Researcher: A tryptophan lies on a sheet of the target, a DUF3024 domain-containing protein from Cupriavidus, where a 66-residue helical minibinder is modelled to sit.

The target sequence is MRLTAQEQYALSKLFRDDDATSVAIRAQIDGLRAKHRIETKVGFLTRIQLSVPLAGMHRRKWDWTFEHVRLEDGGSFACWLEDENAIELDAVTHGGEWPTHFDAAEFRERDAAEILERDPRDPRDR

The starting binder is MSSEEIVELLYKEFEELKKNGGSEERWKFLLFILELIQETDDPEVRRKMFRILHEVAEYFAEKENQ

Backbone model:
Amino acid sequence: MRLTAQEQYALSKLFRDDDATSVAIRAQIDGLRAKHRIETKVGFLTRIQLSVPLAGMHRRKWDWTFEHVRLEDGGSFACWLEDENAIELDAVTHGGEWPTHFDAAEFRERDAAEILERDPRDPRDR
Amino acid sequence: MSSEEIVELLYKEFEELKKNGGSEERWKFLLFILELIQETDDPEVRRKMFRILHEVAEYFAEKENQ
């Protein structure tokens, strides 16, 4: 199965940093395929097969807590790397139902609102 | 703690929240499940916990629609 636009978006946010694993996953997002998908009223759980195996990984888990214009309490993405060849991706609301229409502009990093420091330079690695 | 004990604990807490939980307590319980998942090394246990997470979140979403 091809990844959905929101699965690709979730991966791009989870793997947004400059570490080698994040860079390698972002480079292959367009070619990744879902091995299994469970959709719920509050999100989804997707097993993703990596096209290019990752070697020498130390970090196995990523998460991103977000605000959303349609979700009063926001939600979160989380994932685990399995056996260096697979991603277990989860998305869940913290209240309300998962929006029926995906629009990346409706998401905001919750920590981004907390990152609103006076530094004009973008926080490097967040 | 065994995987069955973890699942049993989560369902016990969920049942208490159905009876007595407010929105803040519900939100904190979802985050607690996510934190437990981060500490779980067994993929099968983690998958069960994600399913519980979604079951809980679906229940709370239905309550908001009432």

How do they meet?

Modeller: All structures and outcomes here are computed, not measured. The binder's second helix reaches that tryptophan, W80, along with target K61 and H94. Its third helix crosses the target's sheet from E82 past L45 and V92, ending between the loops that carry K41 and G96.

Researcher: Is the E62I variant a gain or a loss for binding?

Modeller: Seemingly a large loss, by prediction. Binder E62, late in the third helix, forms a salt bridge with target K41. Isoleucine has no charge to offer the lysine, and the variant cannot be placed reliably, suggesting that the pairing helps secure this end. The starting design remains the incumbent.

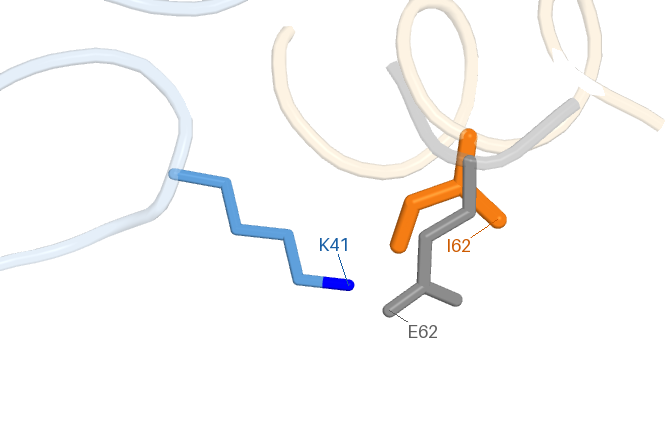
E62I beside target K41, with the old side chain gray, the new one orange and the target's residues blue. These views use one predicted model apiece and draw its polar contacts as dashes; the text follows the consensus of the predictions, so the two can differ.

Researcher: Is W27Y an upgrade over the incumbent?

Modeller: Yes, a large predicted upgrade. Binder W27, in the second helix, rests against target H94. Tyrosine keeps that contact, adds one with target D73 and hydrogen bonds to target R110. A smaller ring tipped with a hydroxyl probably suits these polar loops better. W27Y is carried forward in the new incumbent.

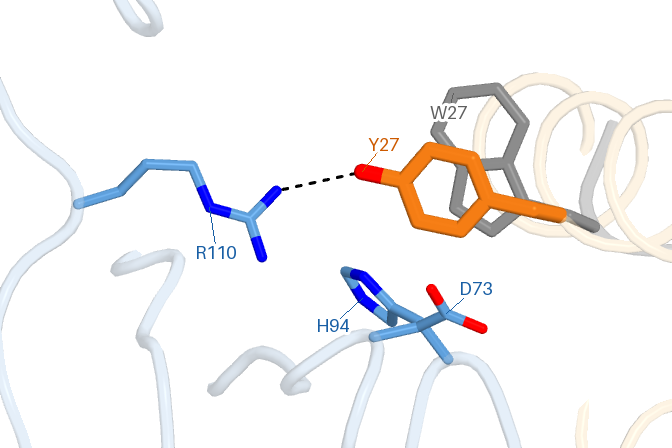
W27Y with target D73, H94 and R110.

Researcher: Does the R47N variant bind more poorly than the incumbent, or as well or better?

Modeller: Far more poorly, the prediction says. Binder R47, in the third helix, forms a salt bridge with target E88, despite lying near the target's own R47. Short, neutral asparagine only grazes E88. Losing the bridge and the reach apparently outweighs any relief from separating the two positive charges.

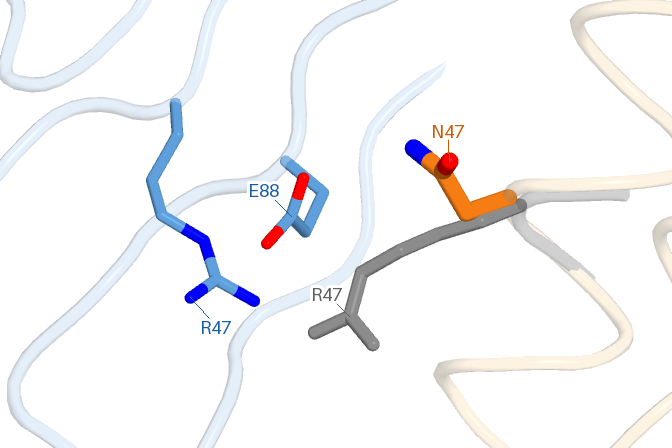
Binder R47N with target R47 and E88.

Researcher: Describe how the A57W variant binds compared with the incumbent.

Modeller: It is predicted to bind much more weakly. Binder A57 sets its methyl group against target V42, where the third helix passes close to the loops. With tryptophan, no dependable arrangement emerges. The likely reason is that the bulky indole has no room, so alanine stays.

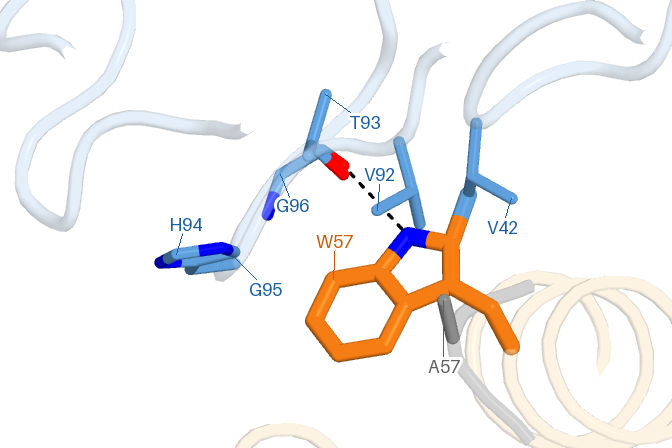
A57W with target V42 and the stretch from V92 to G96.

Researcher: True or false: compared with the incumbent, R46I changes binding very little.

Modeller: True, as modelled. Binder R46, early in the third helix, lies against target W80 and pairs with target E82. Isoleucine keeps only the tryptophan contact. Meanwhile binder I37 and Q38 leave W80 and, along with binder T40, make new contacts with target K61, which may offset the lost salt bridge. The substitution is not adopted.

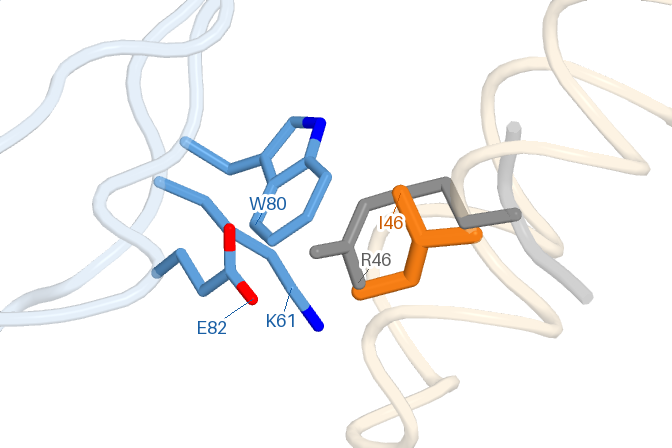
R46I with target K61, W80 and E82.

Researcher: Would the L31N variant outcompete the incumbent for the target?

Modeller: No, it would be expected to lose. In the incumbent, L31 of the second helix leans on target H94. Asparagine hardly reaches that ring, and binder Y27 also loses touch with target D73. Leucine's nonpolar bulk may both cover the histidine and steady the nearby tyrosine.

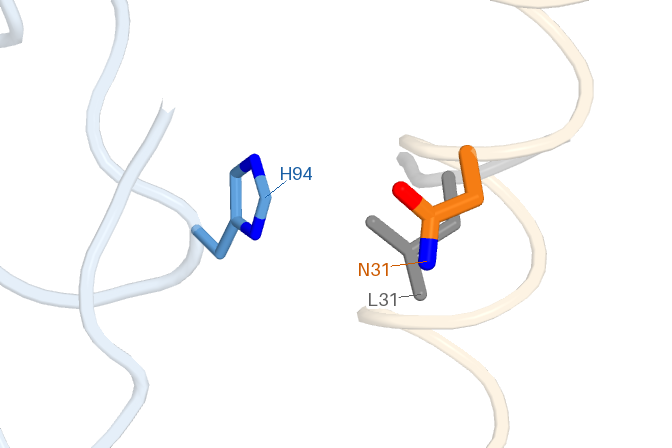
L31N with target H94.

Researcher: In your view, is E58F a gain or a loss?

Modeller: A heavy loss in computed binding. Binder E58, in the third helix, lies along target K41 and V42 and hydrogen bonds to the K41 backbone. Phenylalanine cannot accept that bond, which may be why the variant finds no convincing position on the target.

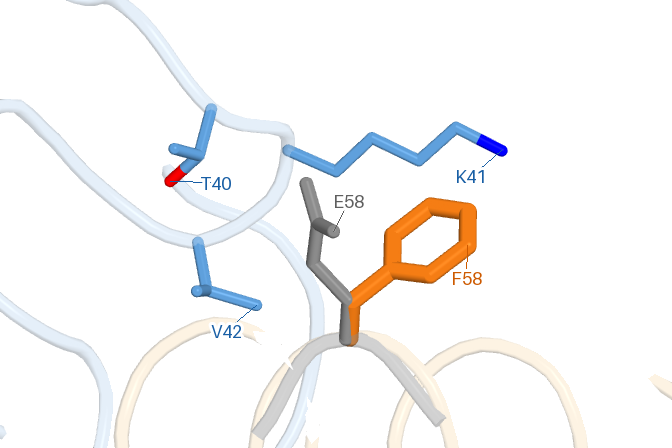
E58F, laid onto the earlier design's pose, with target T40, K41 and V42.

Researcher: Does R51Q count as an upgrade over the incumbent?

Modeller: No, it is a predicted downgrade. Binder R51, in the third helix, contacts I38 on a target strand, whereas glutamine only brushes it. Arginine has no salt bridge here, so its value probably lies in a long side chain that can cover a hydrophobic neighbour.

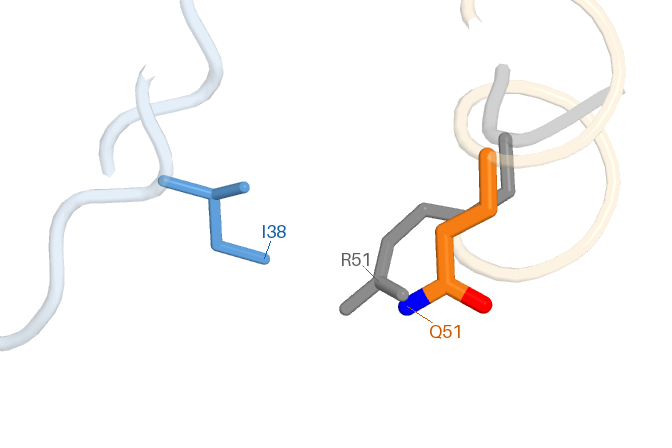
R51Q with target I38.

Researcher: Is the E64F variant a poorer binder than the incumbent, a stronger one, or comparable?

Modeller: Much poorer, by prediction. Binder E64, near the end of the third helix, hydrogen bonds to the backbone of target G96, although it sits near the like charge of target D73. Phenylalanine removes both charge and bond, and the complex becomes uncertain. The bond may matter more than the repulsion.

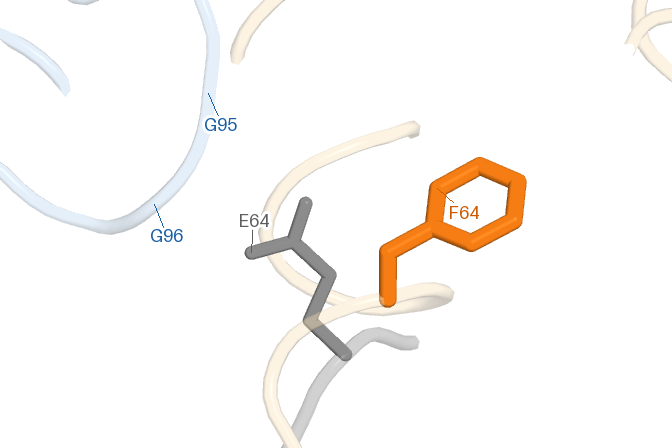
E64F with target G95 and G96.

Researcher: How does the L31A variant bind relative to the incumbent?

Modeller: Far more weakly, in the model. Alanine trims away the part of binder L31 that meets target H94, and no trustworthy placement remains. Together with the asparagine result, this suggests that the position needs nonpolar reach, which a methyl group cannot supply.

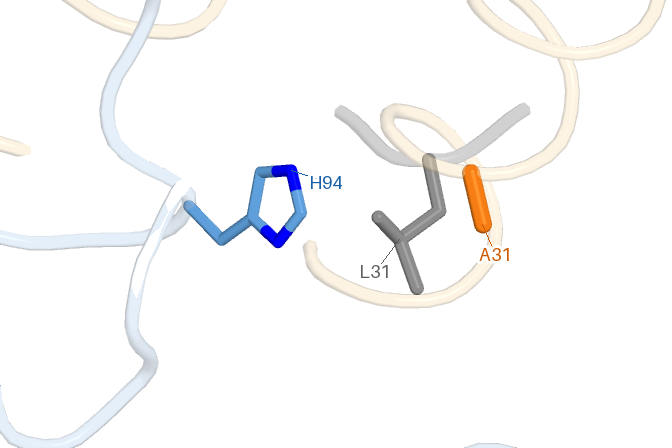
L31A with target H94.

Researcher: True or false: A61L leaves binding much as it is in the incumbent.

Modeller: True, according to the prediction. Binder A61, in the third helix, touches target G96, and leucine extends to target K41 and E97 as well. There seems to be room, but nonpolar contact with two charged residues may earn little. The incumbent keeps alanine.

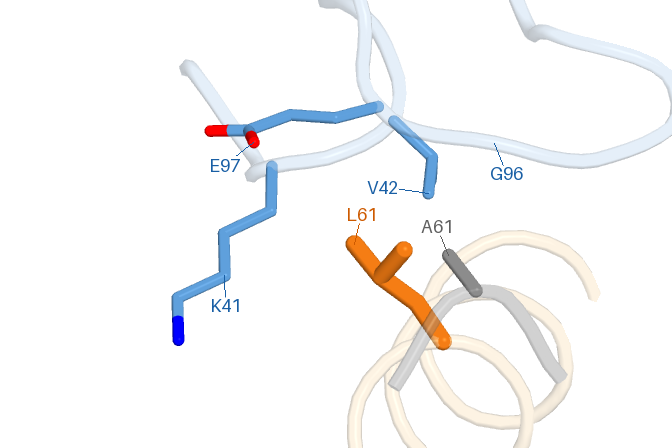
A61L with target K41, V42, G96 and E97.

Researcher: Would the E58M variant beat the incumbent to the target?

Modeller: No, it is predicted to lose by a wide margin. Methionine is flexible and near glutamate in size, yet the binder no longer settles into a clear pose. Since phenylalanine fares similarly, the likelier cause is the missing carboxylate and its bond to the target's K41 backbone, rather than bulk alone.

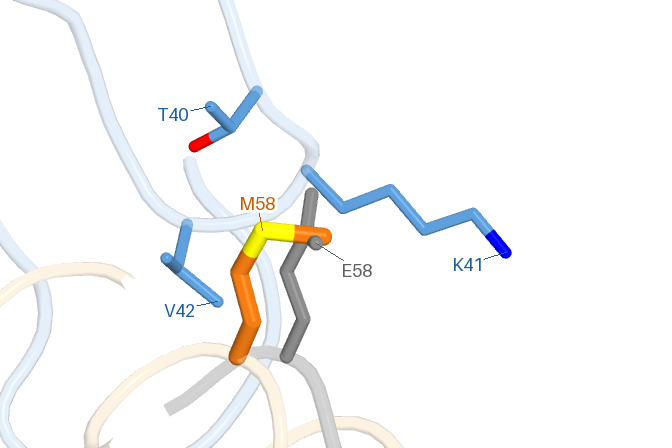
E58M with target T40, K41 and V42.

Researcher: Is L53E a gain or a loss for binding?

Modeller: Seemingly neither; the prediction is a wash. Binder L53, in the third helix, sits against target V92. Glutamate keeps that contact but brings its charge near target D90, and the pose shifts. Binder L34 gains target A78, while binder Y27 loses target D73, binder F50 loses target W80, and binder Q38 loses its backbone hydrogen bond to target K61. The contacts do not explain why this costs so little. Leucine stays.

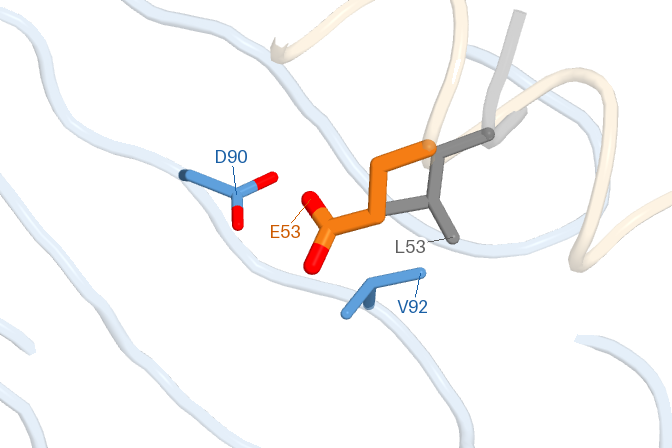
L53E with target D90 and V92.

Researcher: Is E64L an upgrade on the incumbent?

Modeller: No, a steep downgrade in predicted binding. Leucine cannot replace the hydrogen bond from binder E64 to the target's G96 backbone, and the variant's placement is unreliable. Two differently shaped hydrophobic residues now give the same result, suggesting that this helix end prefers a polar side chain.

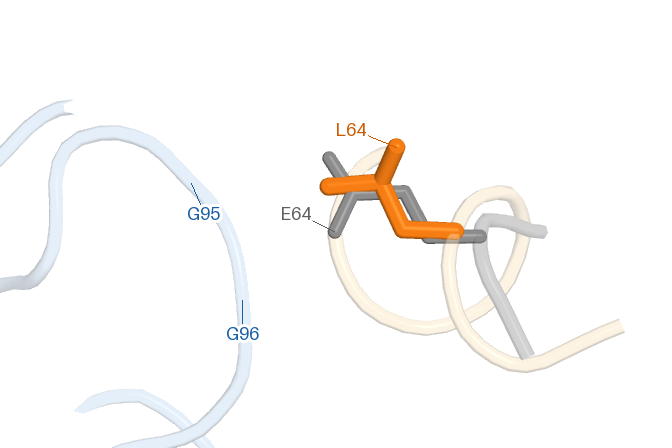
E64L with target G95 and G96.

Researcher: Does the P43Y variant bind more poorly than the incumbent, or more strongly?

Modeller: More poorly, as computed. Binder P43, at the start of the third helix, touches target E82. Tyrosine retains that contact and adds a hydrogen bond to target E88, but binder I37 and Q38 both come away from target W80. The local gain may be paid for by poorer packing at the tryptophan.

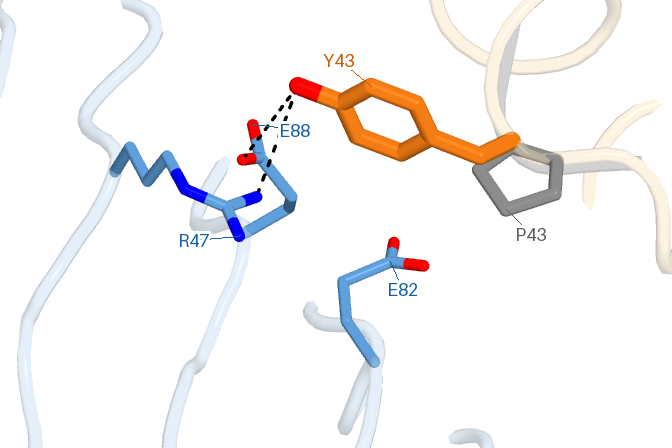
P43Y with target R47, E82 and E88.

Researcher: Describe the binding of the F50L variant against that of the incumbent.

Modeller: It is predicted to bind more tightly. Binder F50, in the third helix, lies on target L45, W80 and D90 in the sheet. Leucine meets the same residues, while binder Q38 loses contact with W80. The smaller side chain may fit more comfortably, though the contacts alone do not explain the gain. F50L joins W27Y in the new incumbent.

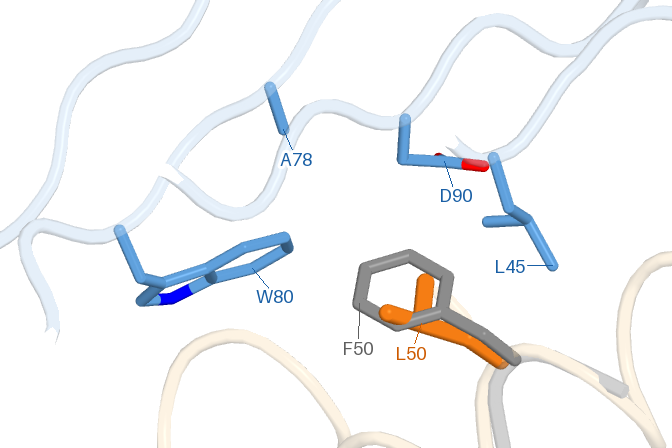
F50L with target L45, A78, W80 and D90.

Researcher: True or false: against this incumbent, R47W changes binding very little.

Modeller: True, in the prediction. Binder R47 gives up its salt bridge with target E88, but tryptophan spreads over target H36, I38, L45, R47 and E88. Binder R46 now pairs with E88, and binder R51 reaches target L45. These gains plausibly supply the compensation that asparagine lacks. With no net benefit, arginine stays.

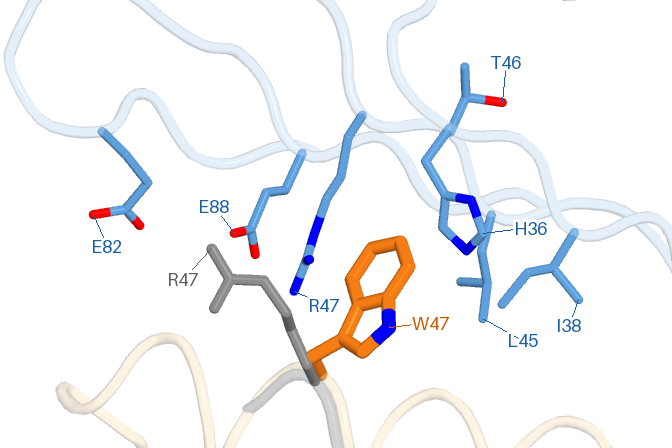
Binder R47W with target H36, I38, L45, R47 and E88 among the residues drawn.

Researcher: Would the E58Y variant outcompete the incumbent?

Modeller: No, it would be expected to lose badly. Tyrosine still lies against target K41 and V42, but lacks glutamate's contact with target T40 and its bond to the K41 backbone. Farther off, binder Y27 loses target D73 and binder L31 loses target H94. Again, packing seems unable to replace that backbone bond.

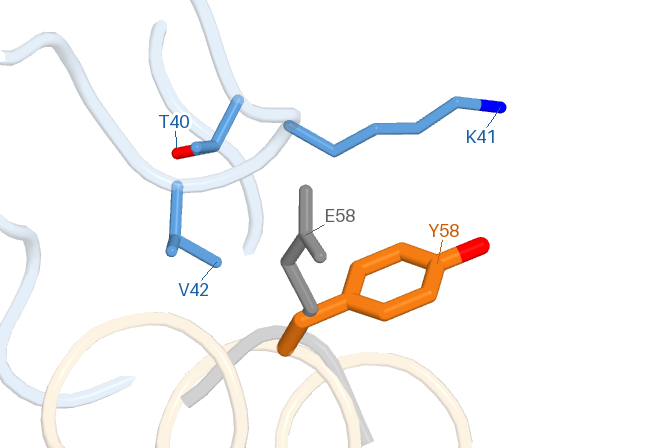
E58Y with target T40, K41 and V42.

Researcher: Which design comes out best overall?

Modeller: W27Y+F50L, which has a confidently modelled interface and is predicted to bind far better than the starting design.

Its sequence is MSSEEIVELLYKEFEELKKNGGSEERYKFLLFILELIQETDDPEVRRKMLRILHEVAEYFAEKENQ

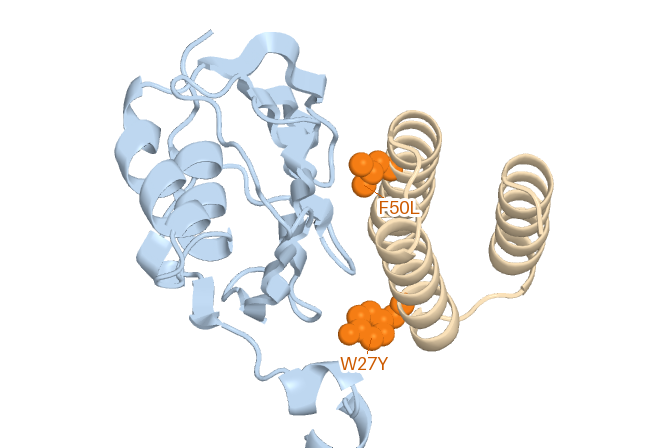
The whole final complex, with the target pale blue, the binder pale orange and the W27Y+F50L side chains as orange spheres.

Researcher: What does this target want from a binder?

Modeller: Around target H94, the predictions favor tyrosine at binder position 27, hydrogen bonding to target R110, and a leucine-sized nonpolar residue at 31. On the sheet they favor leucine over phenylalanine at binder 50, a long side chain at 51, and at 47 either arginine pairing with target E88 or tryptophan's broad packing. Binder H54 hydrogen bonds to target T40 and D90 in the middle of the site, though no variant tests it.

Toward the target's K41 and G96 loops, they favor a small residue at binder 57 and glutamates at 58, 62 and 64. The evidence for the last two comes from earlier designs, since neither shows a contact in the final model.

They disfavor hydrophobic replacements for those glutamates, tryptophan at 57, shorter side chains at 31, asparagine at 47 and tyrosine in place of binder P43. Binder positions 46, 53 and 61 tolerate the substitutions tried, without predicted benefit.